User: An arginine sits between two prolines in a loop of my target, the protein component of ribonuclease P from Pseudomonadota, and a nanobody is modelled against that loop.

The target sequence is MDRLRQRADFVAVANGARASSPAFVLQGRARDDDGPIRVGFTVTKKNGTATERNRIRRRLRALIQRLDVIPMRPHHDYVLVGRRDALTRDFAAMLDDLRTALRRLDRQPAKSGRSQNNIKSGGNRN

The starting nanobody is QVQLVESGGGLVQVGGSLRLSCVVSGSVSFAGTVGWYRQAPGKRREMVADITGFDTTKYAGSVKGRFTISRDNAKKTSYLQMNNVKPEDTGVYYCRLYTLRSYWGQGTQVTVSS

Structure prediction before any mutation:
């Protein structure tokens, strides 16, 4: 698993599929390459002090390190957008939330960054 | 160690059927997506089918309606049922297990004869 680092990739994932949970919003987007699953983490300033935001990031990273229970899709970028509830929510509950969010994304149509055609009402860029 | 072993490849007549298996062993969760890929001589490796841990399937257009991917989580095994095979289905077939890492099998040869 690689870390998502480029701002453009975060923007692309933000325009993809999403599923909300108490401690985070899960965003996901398919890629057109053979590359590994990449995961990014963001926490906006409105969610707390610098110390609180760092704790949120740390707890969300710990979720992803629980590899044996997380069925992620191949050739995808994911972002966990942290929320204040991540400061204190029970870790086992957050794992269940992540599994549920991944299931929700799995049921949604795949979204790609590649533009197919300039079709008016039939075009899908999101 | 993690090991993925494909089996069931071989010679099959055009229009025939073949079933491939991929057994996963070692200290790895079988919760992730399993994919089947193939590579013909002189061509790039391409996705054939995948199946998520939630049993959602996807197929390459060239095999849709002819191939079926499945998984048995208790046996840590994925199957690729190949029906109505065509000459363009010839190649080495690989399974791939996605966790937060990616694991590949060694491949099994499928040859479609006319």
């Amino acid at each position: 698993m690689d870390r998502l680092r480029q701002r453009a990739d975060f923007v692309a994932v933000a325009n993809g599929a999403r599923a909300s949970s108490p401690a985070f919003v899960l965003q996901g987007r398919a890629r057109d390459d053979d590359g590994p699953i990449r995961v990014g983490f963001t926490v906006t300033k409105k969610n707390g002090t610098a110390t609180e935001r760092n704790r949120i990031r740390r707890r969300l990273r710990a979720l992803i390190q629980r590899l044996d229970v997380i069925p992620m899709r191949p050739h995808h970028d994911y972002v966990l957008v942290g929320r204040r509830d991540a400061l204190t929510r029970d870790f086992a509950a957050m794992l269940d939330d992540l599994r549920t969010a991944l299931r929700r994304l799995d049921r949604q149509p795949a979204k790609s960054g590649r533009s197919q055609n300039n079709i008016k009402s039939g075009g899908n860029r999101n | 160690q993690v090991q993925l072993v494909e089996s069931g490849g071989g010679l099959v007549q055009v229009g025939g059927s073949l079933r491939l298996s991929c057994v996963v062993s070692g200290s790895v969760s079988f919760a992730g997506t399993v994919g089947w890929y193939r590579q013909a001589p002189g061509k790039r490796r391409e996705m054939v089918a995948d199946i998520t841990g939630f049993d959602t399937t996807k197929y390459a257009g060239s095999v849709k309606g002819r191939f079926t991917i499945s998984r048995d989580n208790a046996k840590k095994t994925s199957y690729l049922q190949m029906n109505n095979v065509k000459p363009e289905d010839t190649g080495v077939y690989y399974c791939r297990l996605y966790t937060l890492r990616s694991y590949w099998g060694q491949g099994t040869q499928v040859t479609v004869s006319s």

How does it sit, numbering each chain sequentially and not by an antibody scheme?

Expert: That arginine is the target's Arg73, which forms a salt bridge with the binder's Asp50. CDR2 also reaches the helix carrying target Asp106, while CDR3 lies against target Met1, Ile64, Met72, Pro74 and His75. Every structure and outcome here comes from computer prediction, with nothing measured in a laboratory.

User: The first step is p.Thr52Ser in CDR2. Thr52 rests against the target's Arg73 and Asp106 and hydrogen-bonds to the latter. What happens?

Expert: Predicted binding is improved, and this becomes the running best. Ser52 keeps the hydrogen bond without the packing, suggesting that the hydroxyl is the useful part.

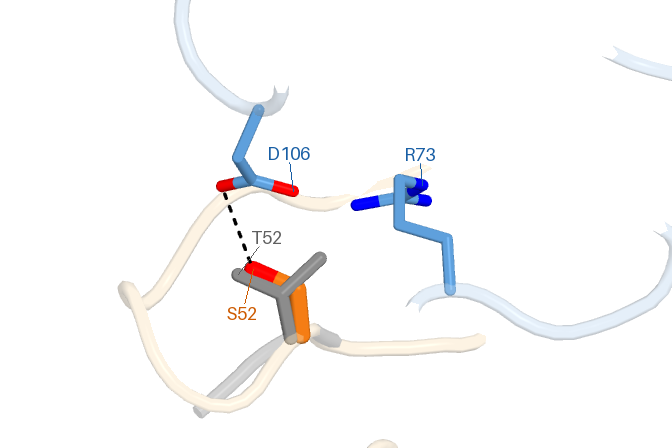
The p.Thr52Ser edit beside Arg73 and Asp106, with the old side chain gray, the new one orange and target residues blue. Dashes in these pictures mark polar contacts in a single prediction; a bond that most other predictions lack is treated as absent in the text.

User: What about p.Ala31Tyr, p.Tyr98Leu and p.Leu100Phe together? On the target, Ala31 touches Val69, Tyr98 touches Pro74, and Leu100 meets Leu67 and makes a backbone hydrogen bond with Met1.

Expert: Predicted affinity is far lower. No reliable pose emerges, so there are no new contacts to examine, and no single edit can be blamed.

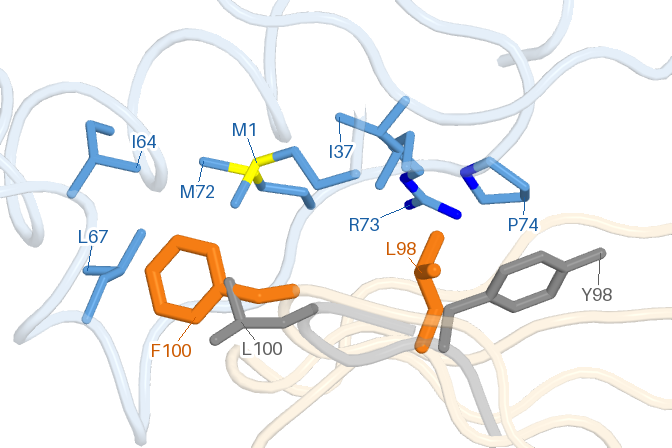
The p.Leu100Phe and p.Tyr98Leu edits among target residues including Met1, Leu67 and Pro74.

User: And p.Gly53Asn in CDR2, where the glycine only grazes target Pro71?

Expert: It is predicted to weaken binding sharply, and the model cannot place the nanobody with confidence. A side chain may be hard to accommodate there in this design.

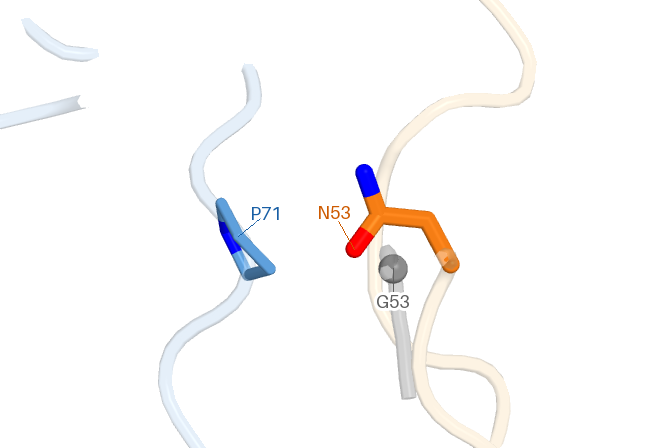
The p.Gly53Asn edit near target Pro71.

User: How does p.Leu100Trp fare in CDR3, replacing the leucine that meets target Met1 and Leu67?

Expert: It is computed to be favorable and is carried forward. The pose shifts, and Trp100 settles against the target's Met1, Ile37, Val39, Ile64, Asp68 and Met72, with a hydrogen bond to Asp68. The broad indole probably covers this mostly hydrophobic patch more fully than leucine can.

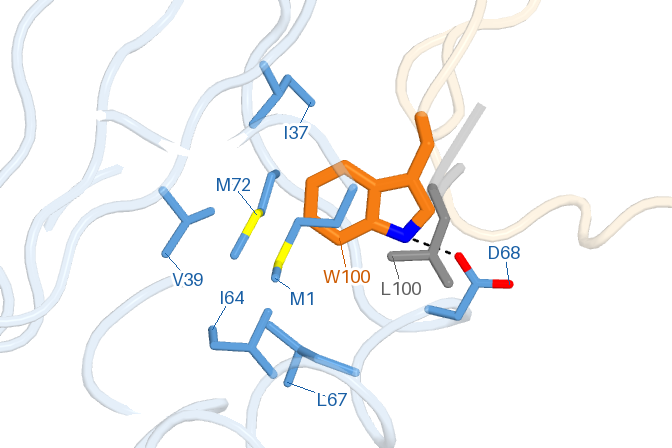
The p.Leu100Trp edit with target Met1, Ile37, Val39, Ile64, Asp68 and Met72.

User: With Trp100 in place, what does p.Gly53Asn do? The glycine still just brushes target Pro71.

Expert: Predicted binding is reduced, so Gly53 stays. Asn53 lies against Pro71 in a shifted pose. Binder Ala31 and Thr33 gain hydrogen bonds to the backbone of target Ile70 and Met72 respectively, and Asp50 regains its salt bridge with Arg73. These gains leave the decline unexplained.

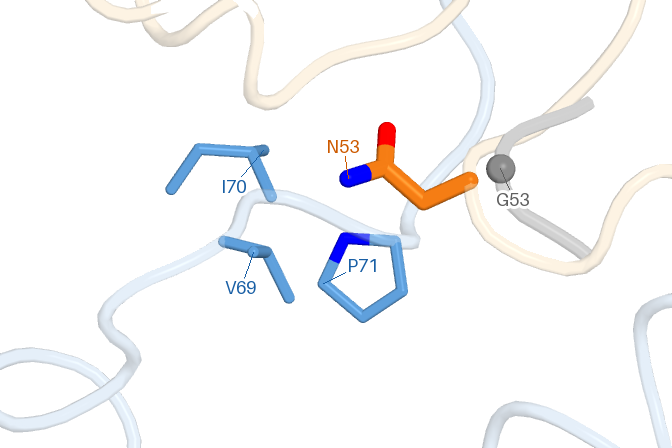
The p.Gly53Asn edit beside target Val69, Ile70 and Pro71.

User: Take p.Tyr98Phe, p.Trp100Leu and p.Arg101Ser. Tyr98 touches target Pro74 and His75, Trp100 covers the hydrophobic patch, and Arg101 has no lasting contact.

Expert: The combination is expected to hurt. The pose moves, Phe98 keeps the tyrosine's neighbors, and Ser101 makes no steady contact. Leu100 reaches only target Met1 and Leu67. Losing the indole is the likeliest cause, though it is not isolated here.

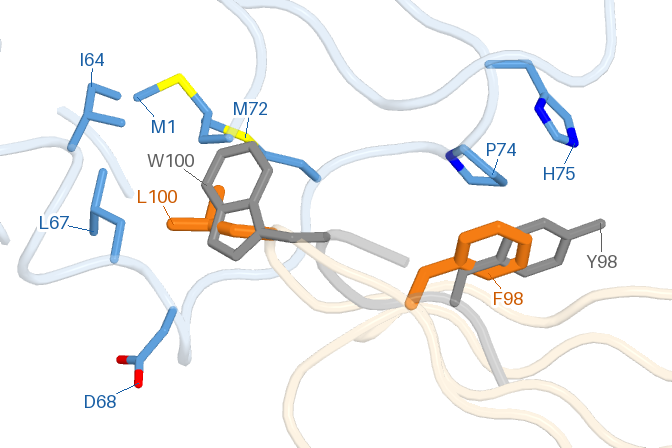
The p.Trp100Leu and p.Tyr98Phe edits near target Met1, Leu67, Pro74 and His75.

User: What of p.Lys58Thr with p.Trp100Arg? Lys58 has no steady partner, while Trp100 has the patch and its bond to target Asp68.

Expert: Predicted affinity is lower. In an altered pose, Thr58 skims target Arg73. Arg100 hydrogen-bonds to the target backbone at Met1, Ile64 and Gln65, and leans on Gln65 and Asp68. Those polar contacts probably cannot replace the ring's hydrophobic coverage, although the edit at 58 may contribute.

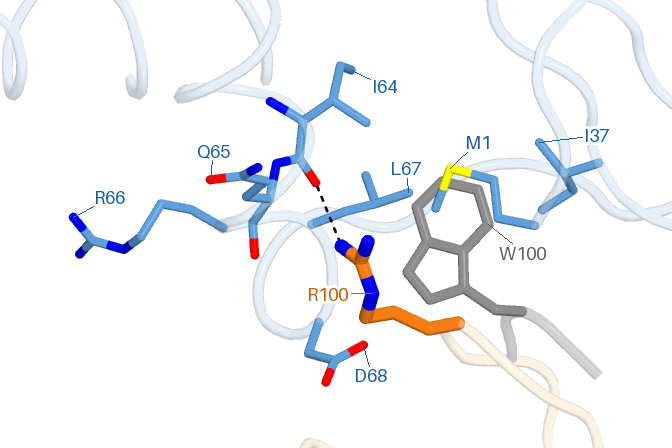
The p.Trp100Arg edit with target Met1, Ile64, Gln65 and Asp68.

User: Consider p.Ser29Ile, p.Phe54Ile and p.Tyr98His. On the target, Ser29 touches Val69, Phe54 nestles among Pro71, Leu102, Arg103 and Asp106, and Tyr98 meets Pro74 and His75.

Expert: Together they are computed to be strongly unfavorable, with no trustworthy pose. Removing the Phe54 ring from between the target's loop and helix is a plausible cause, but either other edit could be responsible.

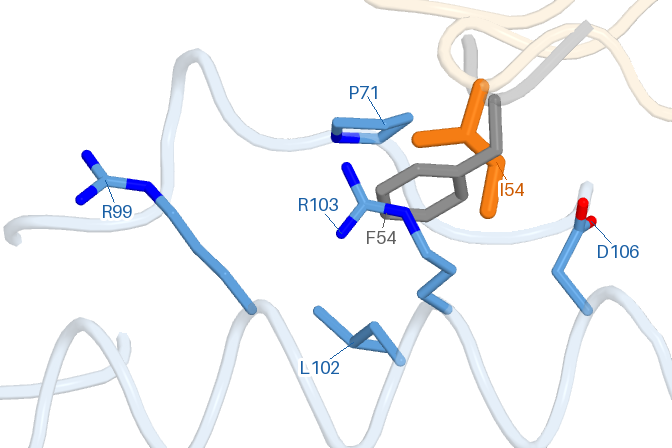
The p.Phe54Ile edit, overlaid on the earlier design's pose, with target Pro71, Leu102, Arg103 and Asp106.

User: Suppose p.Gly53Asn comes with p.Thr57Ala. Gly53 grazes target Pro71, and Thr57 has no consistent contact.

Expert: Predicted binding is essentially unchanged, and the running best stands. The pose shifts and Asn53 meets target Val69. Binder Ala31, Thr33 and Asp50 make the same gains as with Asn53 alone, while Arg96 loses its salt bridge to target Asp34. Ala57 seems to offset the asparagine's cost indirectly, since it makes no steady contact itself.

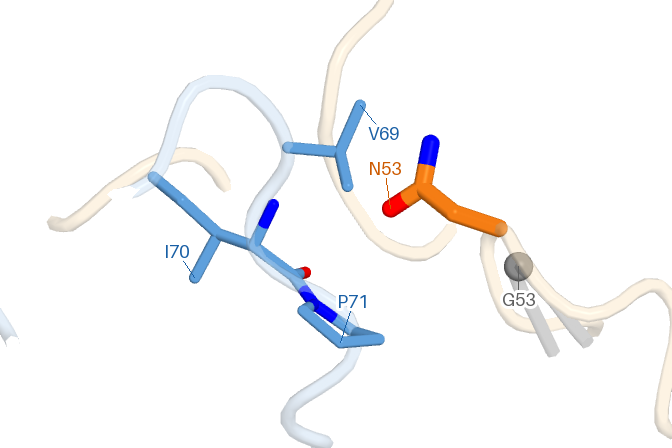
The p.Gly53Asn edit alongside target Val69, Ile70 and Pro71.

User: And p.Tyr98Leu alone, replacing the ring against target Pro74 and His75?

Expert: Predicted binding is greatly reduced. Leu98 touches target Ile37, Arg73 and Pro74 but leaves His75. Binder Thr33 and Asp50 gain their links to Met72 and Arg73, while Arg96 loses its salt bridge to Asp34. Leucine's shape may fit poorly here, though the contacts do not account for so large a drop.

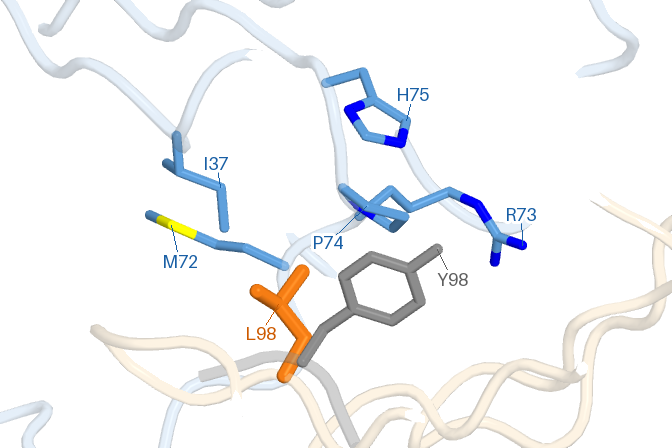
The p.Tyr98Leu edit with target Ile37, Arg73, Pro74 and His75.

User: What about p.Gly53Asn with p.Tyr98Thr? Again Gly53 brushes target Pro71, and Tyr98 lies on Pro74 and His75.

Expert: This pair is predicted to strengthen binding, and both edits enter the running best. The nanobody shifts, putting Asn53 against target Val69 and Pro71, and Thr98 against Ile37 and Pro74. Binder Ala31 and Thr33 bond to the loop's backbone, and framework Arg45 gains a salt bridge with target Asp34. Since Asn53 alone is unfavorable in the predictions, compact Thr98 may permit a pose that suits it. Thr98 is not tested separately.

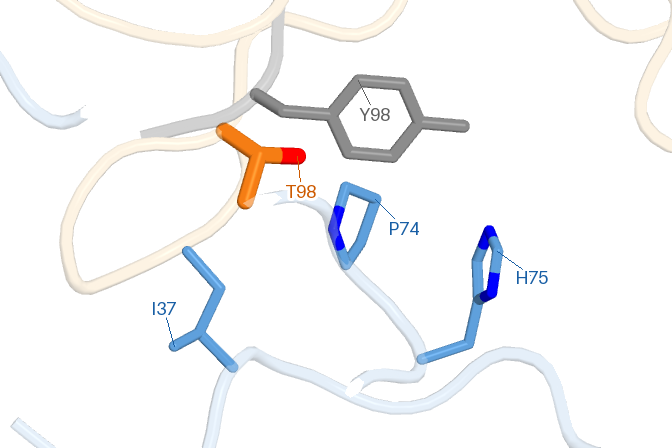
The p.Tyr98Thr edit near target Ile37, Pro74 and His75.

User: Next are p.Ile51Tyr and p.Thr99Ser. Ile51 is only lightly in touch with target Arg73, and Thr99 with Ile37 and Ile70.

Expert: They are expected to hurt badly, and no dependable pose is found. Such faint contacts explain little. Position 51 usually points into a nanobody's core, so a bulky tyrosine might distort CDR2, but that is conjecture.

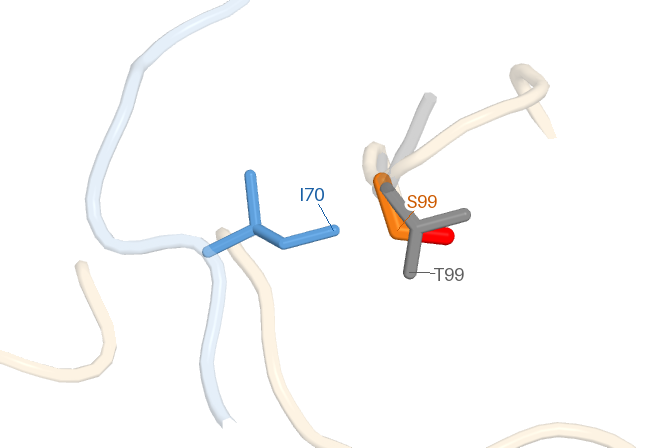
The p.Thr99Ser edit, superimposed on the earlier design's pose, near target Ile70.

User: What if p.Asn53Gly and p.Trp100Leu restore the original residues? Asn53 touches target Val69 and Pro71, and Trp100 now covers Met1, Ile37, Val39, Ile64, Ile70 and Met72.

Expert: Predicted affinity is much lower. Gly53 hardly reaches Pro71, and Leu100 meets only target Ile64 and Gln65. Binder Ser29 and Tyr37 pick up target Val69 and His75 respectively, but Ala31 loses its backbone bond, Arg45 its salt bridge, and Thr56 its packing against Asp106. The loss fits the earlier preference for tryptophan, though both edits may matter.

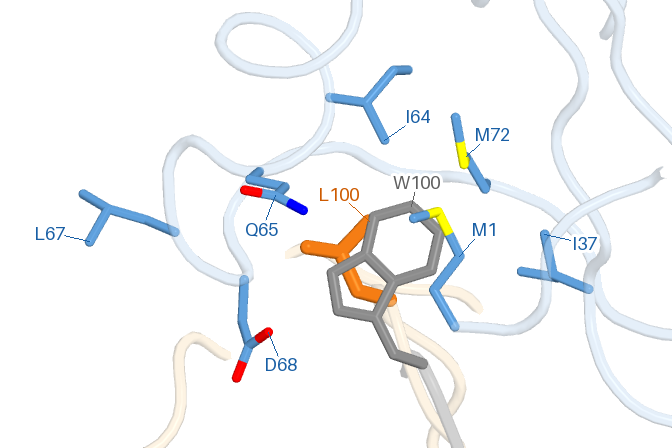
The p.Trp100Leu edit with target residues including Met1, Ile37, Ile64, Gln65 and Met72.

User: How about p.Asp50Asn, at the salt bridge to target Arg73?

Expert: It is computed to be highly unfavorable, and the model settles on no convincing pose. Asparagine is nearly the same size as aspartate but neutral, which points to the negative charge as what Arg73 needs.

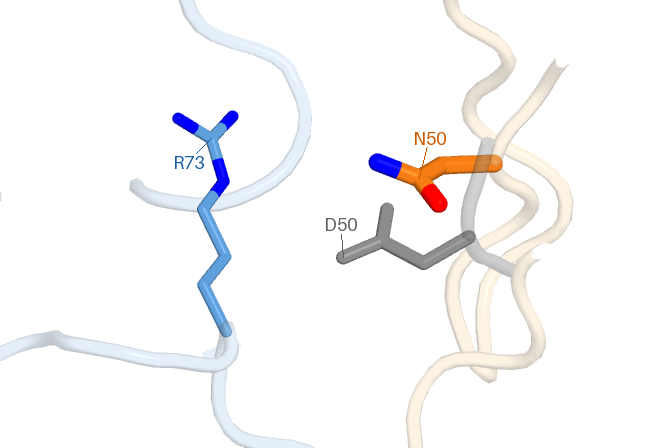
The p.Asp50Asn edit beside target Arg73.

User: And p.Thr57Leu, where the threonine now skims target Arg73?

Expert: Predicted binding is reduced. Leu57 touches Arg73 just as faintly, while binder Trp100 loses contact with target Ile37. The added bulk brings no new packing, and any effect is probably indirect.

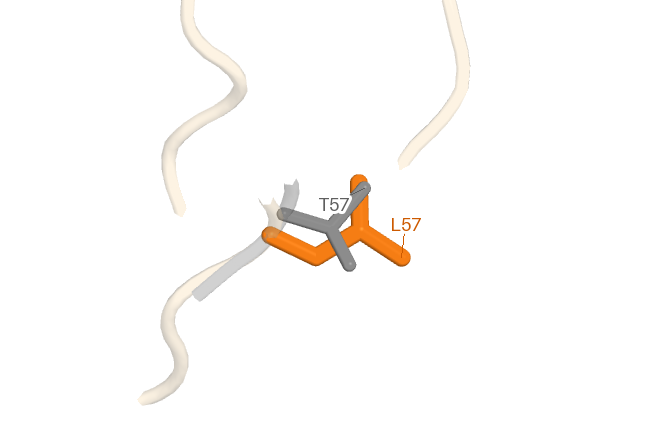
The p.Thr57Leu edit, with no target residue near enough to draw.

User: Take p.Asp55Gly, p.Thr57Ala and p.Lys58Arg. Asp55 has no steady contact, Thr57 skims target Arg73, and Lys58 rests against that arginine despite their like charges.

Expert: Predicted affinity is higher, and all three edits are carried forward. Gly55 and Ala57 make no steady contact. Arg58 stays beside Arg73 and extends to target Ala110, and binder Thr33 now leans on Arg73 too. The smaller residues may relax CDR2, and arginines can stack despite their charge, but the credit cannot be divided.

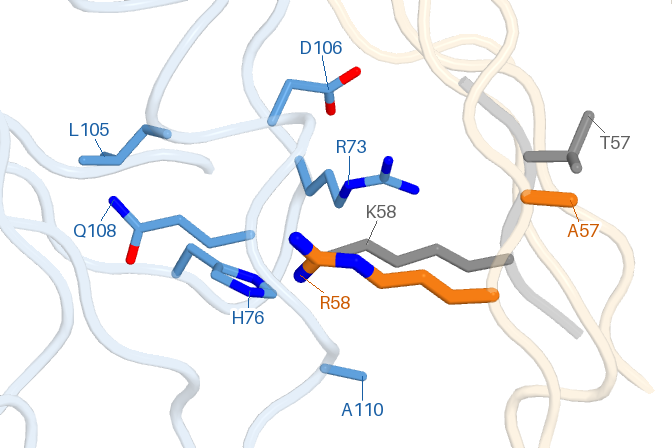
The p.Lys58Arg and p.Thr57Ala edits with target residues including Arg73, Asp106 and Ala110.

User: What does p.Arg96Tyr do in CDR3? Arg96 hydrogen-bonds to the backbone of target Asp34 and Gly35 and touches Pro74.

Expert: It is predicted to weaken binding severely. Tyr96 keeps only Pro74. Binder Tyr37 gains a hydrogen bond to target His75, but Arg45 loses its salt bridge with Asp34, and Thr33 its packing against Arg73. The arginine's long, positive side chain probably secures this acidic loop in a way tyrosine cannot.

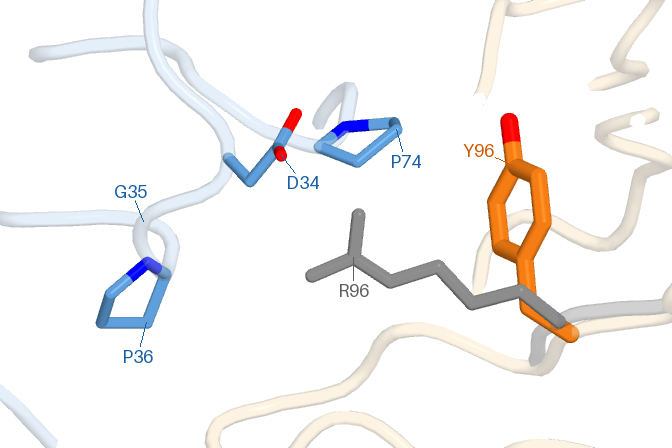
The p.Arg96Tyr edit with target Asp34, Gly35, Pro36 and Pro74.

User: And p.Ser52Thr with p.Arg58Lys? Ser52 hydrogen-bonds to target Asp106, and Arg58 touches Arg73 and Ala110.

Expert: Predicted binding is about the same, so the running best is kept. Thr52 retains the hydrogen bond and adds packing against target Pro71, Arg73 and Asp106. Lys58 stays by Arg73 but lets go of Ala110. Either the effects cancel, or both positions tolerate these close substitutes in this design.

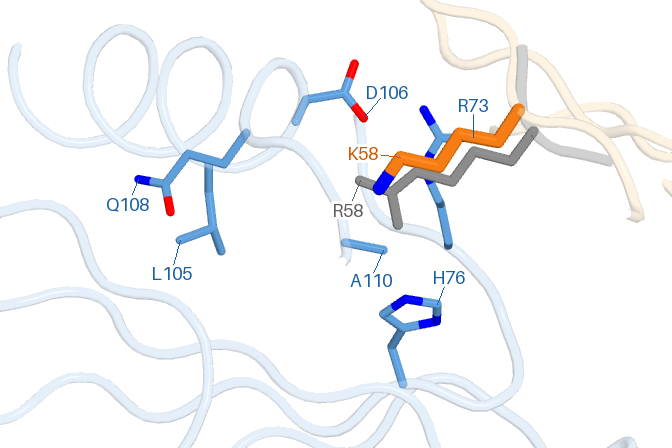
The p.Arg58Lys edit near target Arg73, Asp106 and Ala110.

User: Which design is best overall?

Expert: The one carrying p.Thr52Ser, p.Gly53Asn, p.Asp55Gly, p.Thr57Ala, p.Lys58Arg, p.Tyr98Thr and p.Leu100Trp. Its modelled interface is confident, and its predicted binding is greatly improved over the start.

Its sequence is QVQLVESGGGLVQVGGSLRLSCVVSGSVSFAGTVGWYRQAPGKRREMVADISNFGTARYAGSVKGRFTISRDNAKKTSYLQMNNVKPEDTGVYYCRLTTWRSYWGQGTQVTVSS

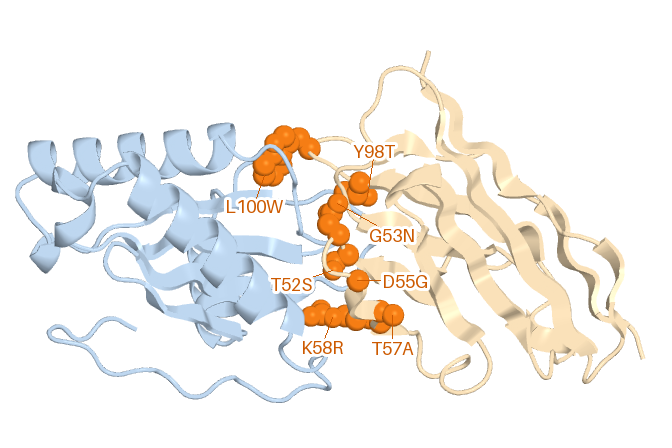
The whole final complex, with the target pale blue, the binder pale orange and side chains that differ from the start as orange spheres.

User: So what does this target want from a binder?

Expert: The predictions favor a negative charge at binder position 50 facing target Arg73, and tryptophan at 100 over the hydrophobic patch around target Met1, Ile37, Val39, Ile64 and Met72. They favor arginine at 96 for the backbone of the target's Asp34 loop, with binder Arg45 pairing with Asp34 itself. Single edits support the choices at 50, 96 and 100.

The favored design also offers small hydroxyl side chains at 52 and 56 to target Asp106, and sets Phe54 between Pro71 and the helix, though the ring's value is never isolated. Binder Ala31 and Thr33 hold the backbone of the target's Arg73 loop. Asn53 is favored together with Thr98, but not alone.

The predictions argue against neutralizing Asp50, putting tyrosine at 96, placing leucine at 57 or 98, and trading Trp100 for leucine or arginine.